# An antibody Fv against the helix and HPD loop of a bacterial J domain

A histidine stood at the corner of this site, where a helix rich in arginine and lysine gave way to the HPD motif typical of J domains. The target was a bacterial J domain-containing protein, and the binder an antibody Fv, numbered sequentially along each chain. All structures and binding outcomes came from computed models of the complex, not from measurement.

Target: MRTFDEISAARRVLDLPVTATMREIKSQYRRLLAKWHPDRCSGADQQECAARTREIIAAYKVISRYCSEYEYSFAEDVAQRHLTPEEWWLRRFGNAPMWRDDNGTEE

Starting Fv: VH: EVQLVESGGGLVQPDGSLRLSCAVSGYSITGIYAWNWIRQAPGKGLEWVASVYFDGDTSYNPSVKGRITISRDDSKNTFYLQMNSLRAEDTAVYYCARYDISLSPGAFDVWGQGTLVTVSS VL: DIQLTQSPSSLSASVGDRVTITCRASQSLSSLFSSSVNWYQQKPGKAPKLLIYAASILQSGVPSRFSGSGSGTDFTLTISSLQPEDFATYYCQQEYLDRITFGQGTKVEIK

Computed backbone of the complex, before any changes:
């Protein structure tokens, strides 16, 4: 069972900001994996590198599953929430005559 | 010592196809890096073409999308660039290079010597 | 995509001169996912070679006369005392996520 606490812990393992795109998540995952993997790990402590690698892989699985199972809405009212103020205004009021230029066109 | 050797370059007619190979020795291409093609037109600068990552994901320069495919064959320790619908502007020396993704930004730490592709009119 | 513009496009200098090459990014490189540039040297007829990564860290085997600095949009490569073997073209490079771009290059000629 995934909880906010599990997802939040995985985000912190990957050192991600509180919002990130899937491209950003994957980029960070690859970087951390490359840094800590025993084949690439510089330094004396191979055990620590192996433990960090397992932790990174586990965190990425949690985040990837969260992202892949997320239910997007395609409802019109939800889509309109992502409009800029200008786009929203134009969608709602764009053909209103009192805001029109001297051309006088009304739609 | 890690070495990358390009092959498969040559003269090709416009709208033709060509497949470049990069043979990797001294390191497994399944290691945690990305494998890349970078090209350089005569007298011009470096241009990144495509990447294939250790996890099999690919990335392409938008200027070549739909015409170029990067791939790899782990059993041969080799990766490839398939180029289709070739144009005069694809004339370049093509380098293969290993990209260290542990760095920020990643860096090309090993390069091949390049193979020339000439697209004749 | 982030564009890198190098200045100058070419220069001539004498052995022993201090040479500075700039690389300007079209957007600030100050995020976790786009943080810096690397520098490469390419001699005529040869493959490029990594000189500096993460703006300022010298690759192993690179002479100490090379140095790099910068952050945000402006980065520099400096050769403190130009040598005859430094005749080459120099490129900066960055990555934003999985898209990689190079500057257009700076050709250094020795008088």
């Amino acid at each position: 069972m995934r909880t906010f606490d599990e997802i939040s812990a995985a985000r912190r393992v990957l050192d991600l900001p509180v919002t990130a795109t899937m491209r950003e998540i994957k980029s960070q995952y690859r970087r951390l994996l490359a840094k800590w993997h025993p084949d690439r790990c510089s330094g004396a402590d191979q055990q620590e590198c192996a433990a960090r690698t397992r932790e990174i892989i586990a965190a990425y699985k949690v985040i990837s599953r969260y992202c892949s199972e997320y239910e997007y809405s395609f409802a019109e009212d939800v889509a309109q929430r992502h409009l800029t103020p200008e786009e929203w205004w134009l969608r709602r009021f764009g053909n209103a005559p009192m805001w029109r230029d001297d051309n006088g066109t009304e739609e | 010592e890690v070495q990358l050797v390009e092959s498969g370059g040559g003269l090709v007619q416009p709208d033709g196809s060509l497949r470049l190979s990069c043979a990797v020795s001294g390191y497994s291409i399944t290691g945690i890096y990305a494998w890349n093609w970078i090209r350089q037109a005569p007298g011009k600068g470096l241009e990144w073409v495509a990447s294939v990552y250790f996890d099999g994901d690919t990335s392409y320069n938008p200027s070549v999308k739909g015409r170029i495919t990067i791939s790899r064959d782990d059993s041969k320790n080799t990766f490839y660039l398939q180029m289709n619908s070739l144009r005069a502007e694809d004339t370049a020396v093509y380098y293969c290079a290993r990209y260290d993704i542990s760095l920020s930004p990643g860096a090309f730490d090993v390069w091949g010597q390049g193979t020339l592709v000439t697209v004749s009119s | 995509d982030i564009q890198l513009t190098q200045s100058p496009s070419s220069l001539s200098a004498s052995v022993g001169d201090r040479v500075t090459i700039t690389c300007r990014a079209s957007q600030s490189l100050s995020s976790l996912f786009s943080s810096s540039v690397n520098w490469y040297q390419q001699k005529p007829g040869k493959a490029p070679k990594l000189l500096i990564y993460a703006a300022s860290i010298l690759q192993s085997g690179v002479p100490s006369r090379f140095s790099g600095s910068g952050s945000g949009t402006d980065f520099t490569l400096t050769i403190s005392s130009l040598q005859p073997e430094d005749f080459a073209t120099y490129y900066c490079q960055q990555e934003y996520l999985d898209r990689i771009t190079f500057g257009q290059g700076t050709k250094v000629e020795i008088k």

Initially, heavy Y53, F54, D55 and D57 gathered around target R30, while heavy I32, Y33, D100 and S102 met target R40, just beyond the histidine, H37. The light chain covered target R23 and E24.

## The helix and the light-chain edge

The first candidate, heavy I101L with light L32Q and L97K, scored level with the starting Fv, which remained the working design. Light K97 formed a salt bridge with target E24, but heavy L101 only grazed target R30 and A34, where isoleucine had packed. Gain and loss may have cancelled.

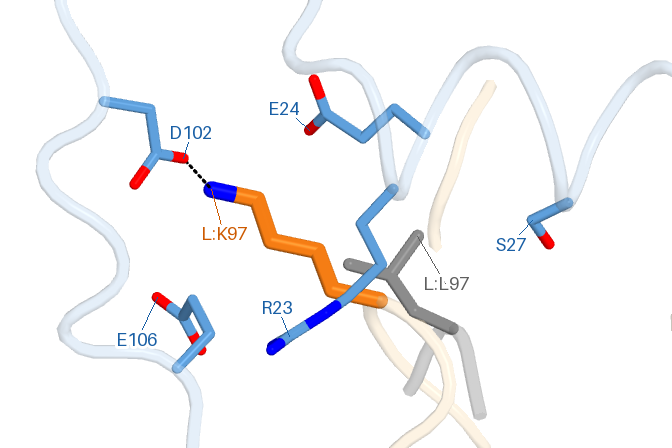
Light L97K near target R23, E24 and S27, with the old side chain gray, the new one orange and target residues blue. Only one of the repeated predictions is pictured each time, with dashes for its possible hydrogen bonds; the discussion ignores those that don't recur across predictions.

Heavy S102T with light L97G and D98S was predicted to destabilize the complex. Threonine kept the hydrogen bond to target R40. Light G97, however, gave up packing against target R23 and E24, and light S98 traded a salt bridge to R23 for a hydrogen bond to R30, plausibly a weaker grip.

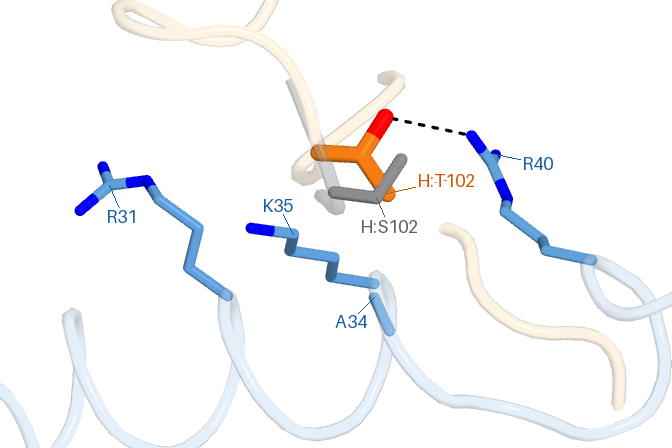
Heavy S102T beside target A34, K35 and R40.

## The heavy-chain loops around target R30 and R40

Heavy Y33H and L103F together scored far below the working design. Tyrosine had stacked against target R40 and hydrogen-bonded to it, whereas leucine had merely brushed target R31. The shorter histidine may have served R40 poorly, but the model was too uncertain to show new contacts.

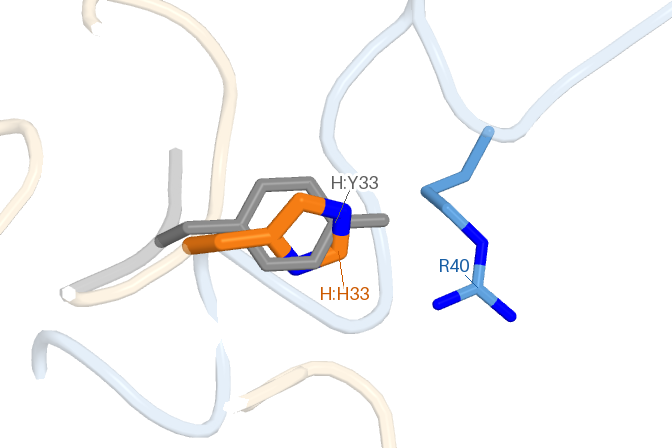
Heavy Y33H with target R40.

The pairing of heavy F54I and light R99Y scored below the working design. It removed a like charge near target R23, but also the ring lying against target R30 and L33. With no reliable placement of the Fv, the ring's importance remained an inference.

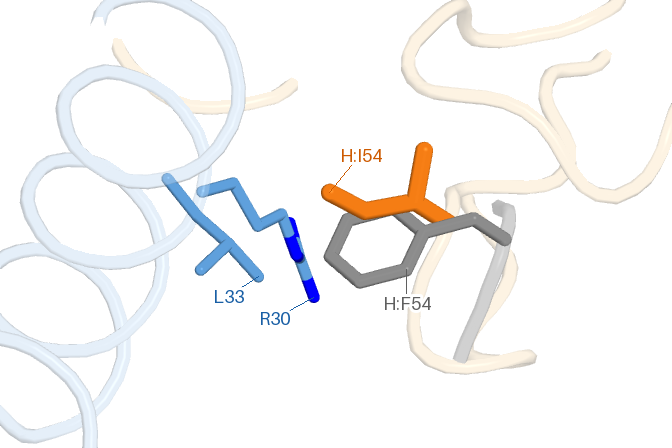
Heavy F54I near target R30 and L33.

Heavy I32K and Y33H with light L97G were predicted to destabilize the complex greatly, and the binding geometry was unresolved. Isoleucine had rested against target A34 and H37, and a lysine there would probably bring unwelcome positive charge toward R40.

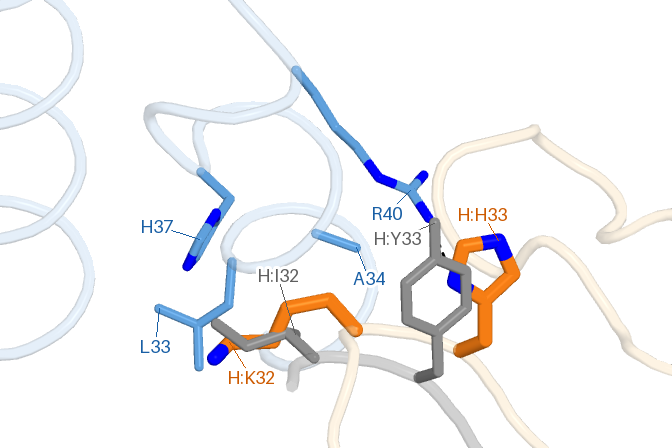
Heavy I32K and Y33H near target A34, H37 and R40.

With heavy Y53Q and D55Q, the candidate scored far below the working design. No dependable model emerged, but target R30 stood to lose an aromatic neighbor and a salt bridge at once, and a neutral amide fully replaces neither.

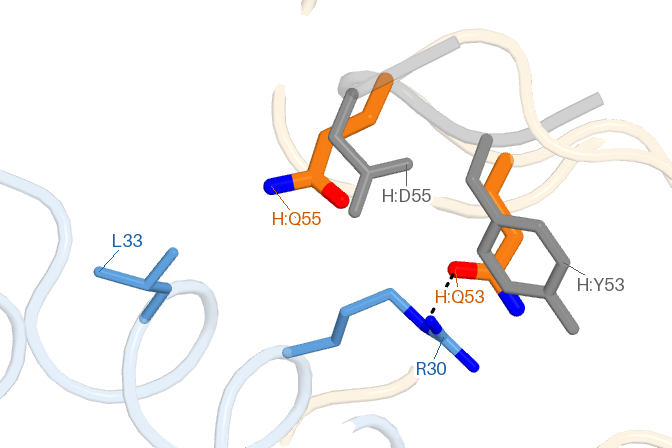
Heavy Y53Q and D55Q near target R30 and L33.

Heavy Y27S and D100E with light F33Y were predicted to be strongly destabilizing, leaving the Fv's position uncertain. Heavy D100 had paired with target R40, and glutamate's extra length may have misplaced the charge. The loss could equally have involved heavy Y27, at the fringe of R40, or light F33, against target P17 and E24.

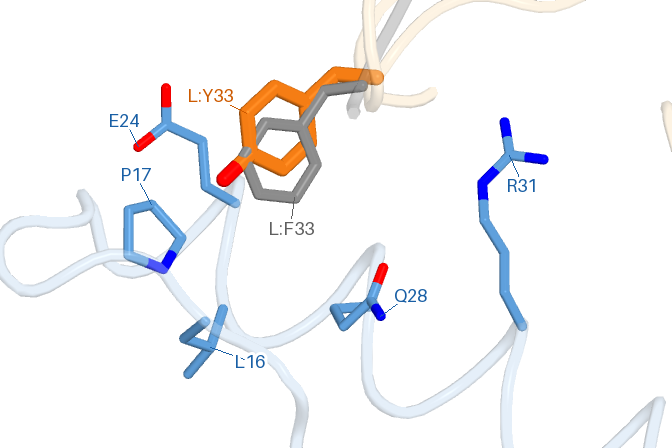
Light F33Y near target P17, E24 and Q28.

Heavy I32P and Y53F with light L97I were predicted to stabilize the complex, and all three entered the working design. Proline extended the packing from target A34 and H37 to D39, perhaps also stiffening its own loop. Phenylalanine still lay against target R30, suggesting the hydroxyl was dispensable. Light I97 kept leucine's contacts and added a backbone hydrogen bond to target R23, while light D98 moved its salt bridge from R23 to R30. No one replacement could be credited.

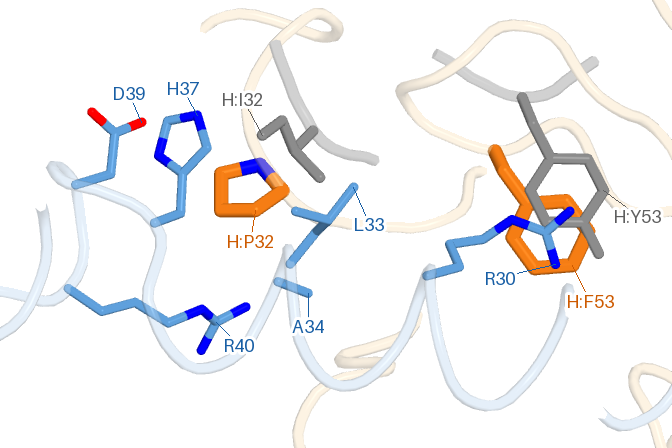
Heavy I32P and Y53F with target R30, A34, H37, D39 and R40.

## The light-chain loops and the end of the helix

Light F33D and D98Y scored below this working design. Aspartate lost phenylalanine's hold on target P17 and E24. Tyrosine packed and hydrogen-bonded at target S27 and R30, but could not supply the salt bridge, which may have mattered more.

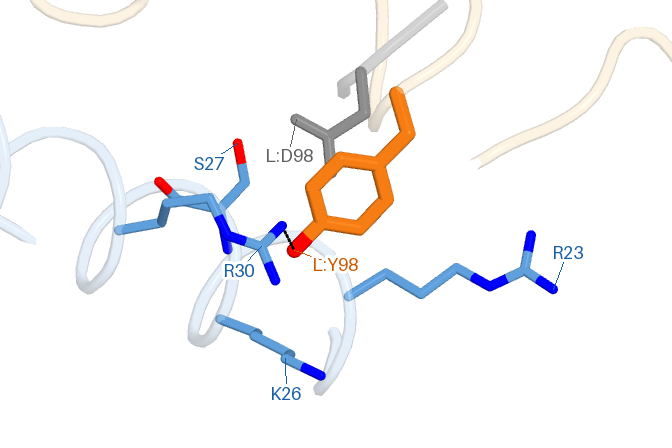
Light D98Y near target S27 and R30.

For heavy S102D with light F33L, the prediction was a less stable complex. Aspartate gained a salt bridge to target R40 but lost serine's packing against A34 and K35, while leucine shifted from target P17 and E24 to Q28. The added charge pair apparently did not repay the lost contacts.

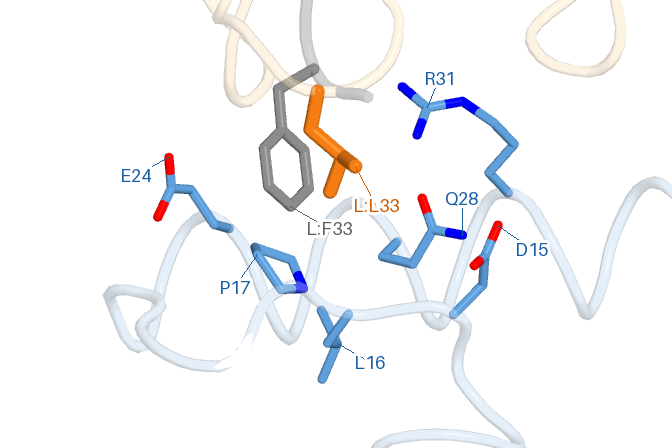
Light F33L near target P17, E24 and Q28.

Heavy D55Q with light L32Y and R99W left predicted stability about unchanged and was not kept. Light Y32 settled along target D15, L16 and P17, hydrogen-bonding to D15, and tryptophan removed the like charge near target R23. These gains may have offset heavy Q55 losing the salt bridge to target R30 and heavy F54 slipping off that arginine.

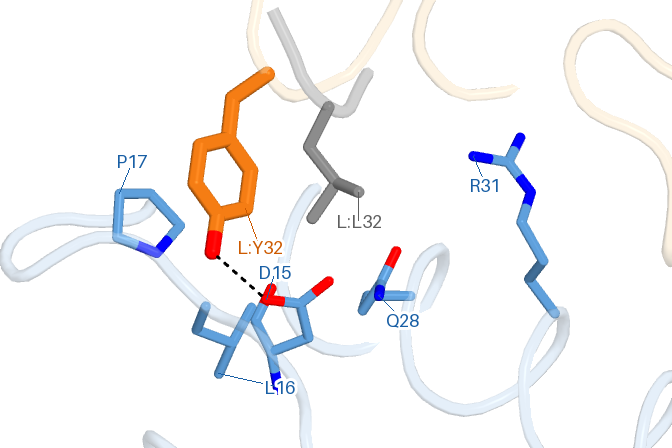
Light L32Y beside target D15, L16 and P17.

Heavy S102V and light F33R scored above the working design and were carried forward. Valine gave up the hydrogen bond to target R40 but packed against A34, K35 and R40 together, and heavy P32 also closed against R40. Light R33 only skimmed target Q28 and R31, so nonpolar contact at the helix end seemed the likelier benefit, though neither replacement was tried alone.

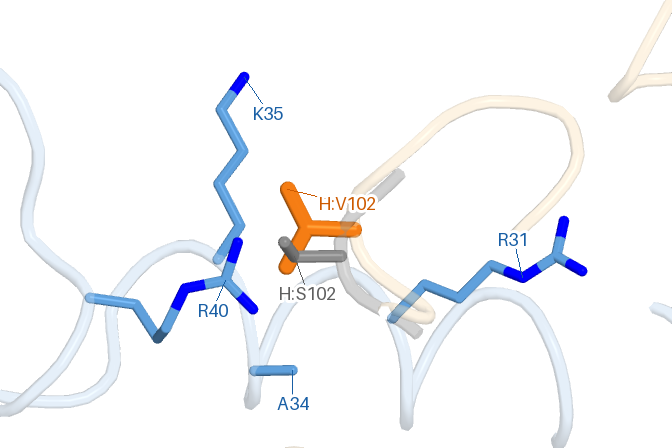
Heavy S102V beside target A34, K35 and R40.

## Across the basic face

Heavy D55A with light E95Y and R99L was predicted to destabilize the complex. Light L99 packed against target R23, and light Y95 stayed peripheral, as the glutamate had been. Alanine made no lasting contact and heavy F54 left target R30, so thinner coverage of that arginine was a plausible cause.

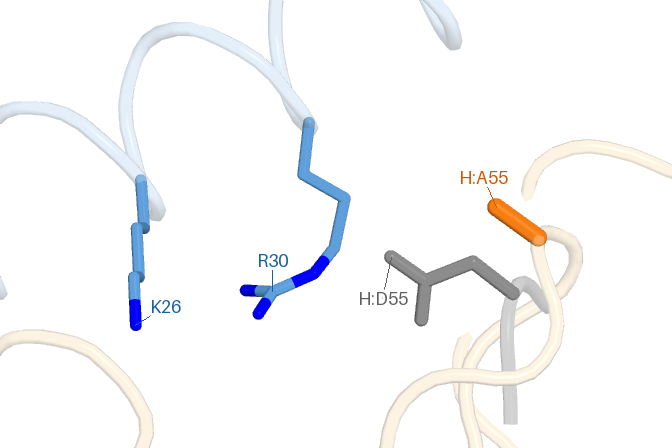
Heavy D55A near target K26 and R30.

The combination of heavy P32Q and Y33D with light I97P scored far below the working design and yielded no trustworthy geometry. It removed the proline fitted against the target's HPD loop and the isoleucine against target R23 and E24. Heavy Y33 by then only brushed target R40, though its ring may have supported the antibody loops.

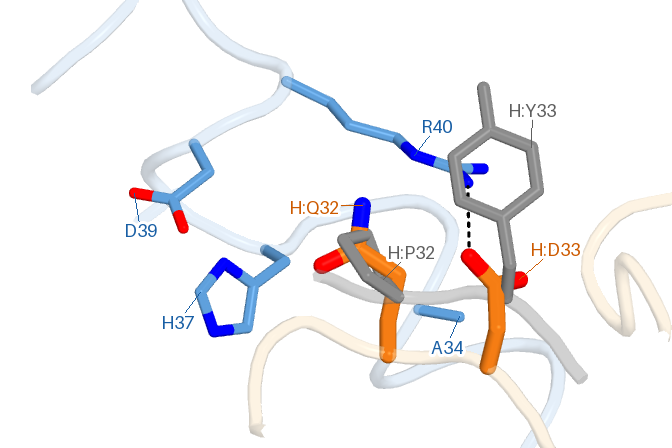
Heavy P32Q and Y33D near target A34, H37, D39 and R40.

A large predicted destabilization followed heavy P32K and D100Q. Lysine still reached target A34 and H37 but not D39 or R40, and glutamine lost the salt bridge to R40. That arginine was thus stripped of both packing and a countercharge, probably explaining the drop.

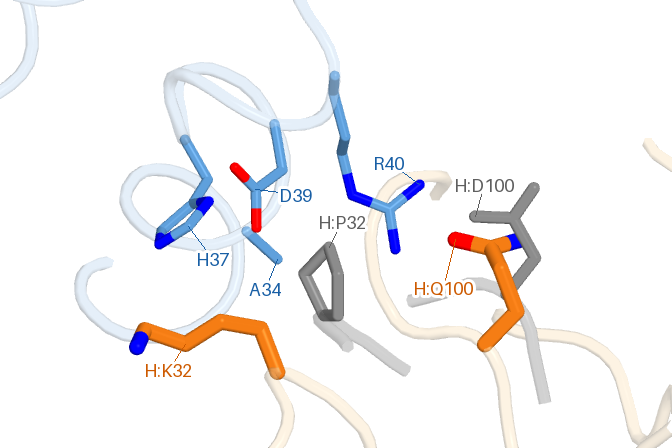
Heavy P32K and D100Q near target H37, D39 and R40.

Heavy F53M and V102K with light I97N scored far below the working design. The new contacts could not be modelled with confidence. Lysine beside target K35 and R40 would be expected to repel them, while the other replacements took a ring from target R30 and a nonpolar partner from R23 and E24.

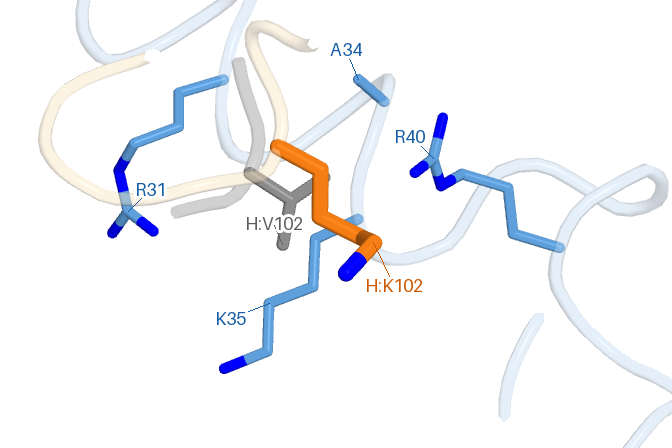
Heavy V102K near target A34, K35 and R40.

Heavy D55L and I101F with light R33K scored on a par with the working design, which was retained. Heavy L55 forfeited the salt bridge to target R30, and heavy F54 again drew away. In possible compensation, heavy F101 spread across target R30, R31 and A34, and light K33 paired with target D15.

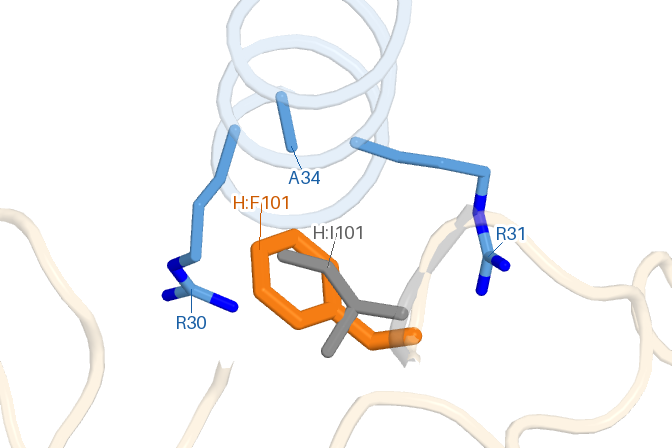
Heavy I101F beside target R30, R31 and A34.

## What the target wanted

The best design carried heavy I32P, Y53F and S102V with light F33R and L97I. It scored far above the starting Fv, although its predicted interface was only moderately confident.

Final Fv: VH: EVQLVESGGGLVQPDGSLRLSCAVSGYSITGPYAWNWIRQAPGKGLEWVASVFFDGDTSYNPSVKGRITISRDDSKNTFYLQMNSLRAEDTAVYYCARYDIVLSPGAFDVWGQGTLVTVSS VL: DIQLTQSPSSLSASVGDRVTITCRASQSLSSLRSSSVNWYQQKPGKAPKLLIYAASILQSGVPSRFSGSGSGTDFTLTISSLQPEDFATYYCQQEYIDRITFGQGTKVEIK

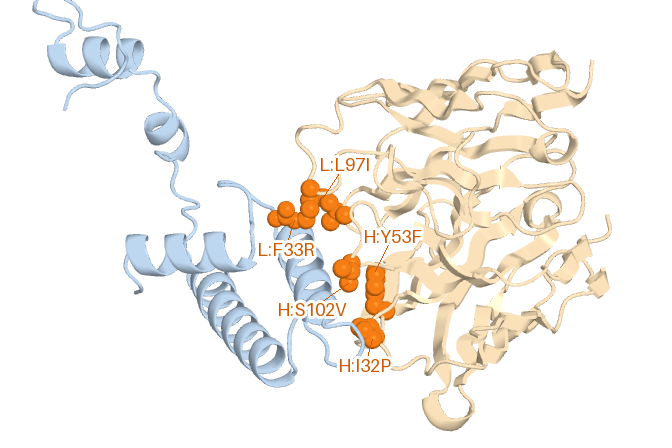
The final complex, with the target pale blue, the binder pale orange and side chains that differ from the start as orange spheres.

The predictions favored surrounding target R30 and R40 with both negative charge and nonpolar surface. At R30, that meant aromatic rings at heavy 53 and 54, a hydrophobic residue at heavy 101, and aspartates at heavy 55, heavy 57 and light 98. Heavy D55 was lost without predicted cost only when new contacts appeared elsewhere. Around target A34 and R40, the favored set was heavy P32, Y33, D100 and a compact nonpolar V102. Isoleucine at light 97 suited target R23 and E24, while light 32 and 33 appeared more forgiving.

The predictions argued against lysine at heavy 32 or 102, replacing heavy Y33 or D100, removing the rings beside target R30, and giving up the charge at light 98. Since every candidate combined replacements, these preferences remained inferences from groups of changes.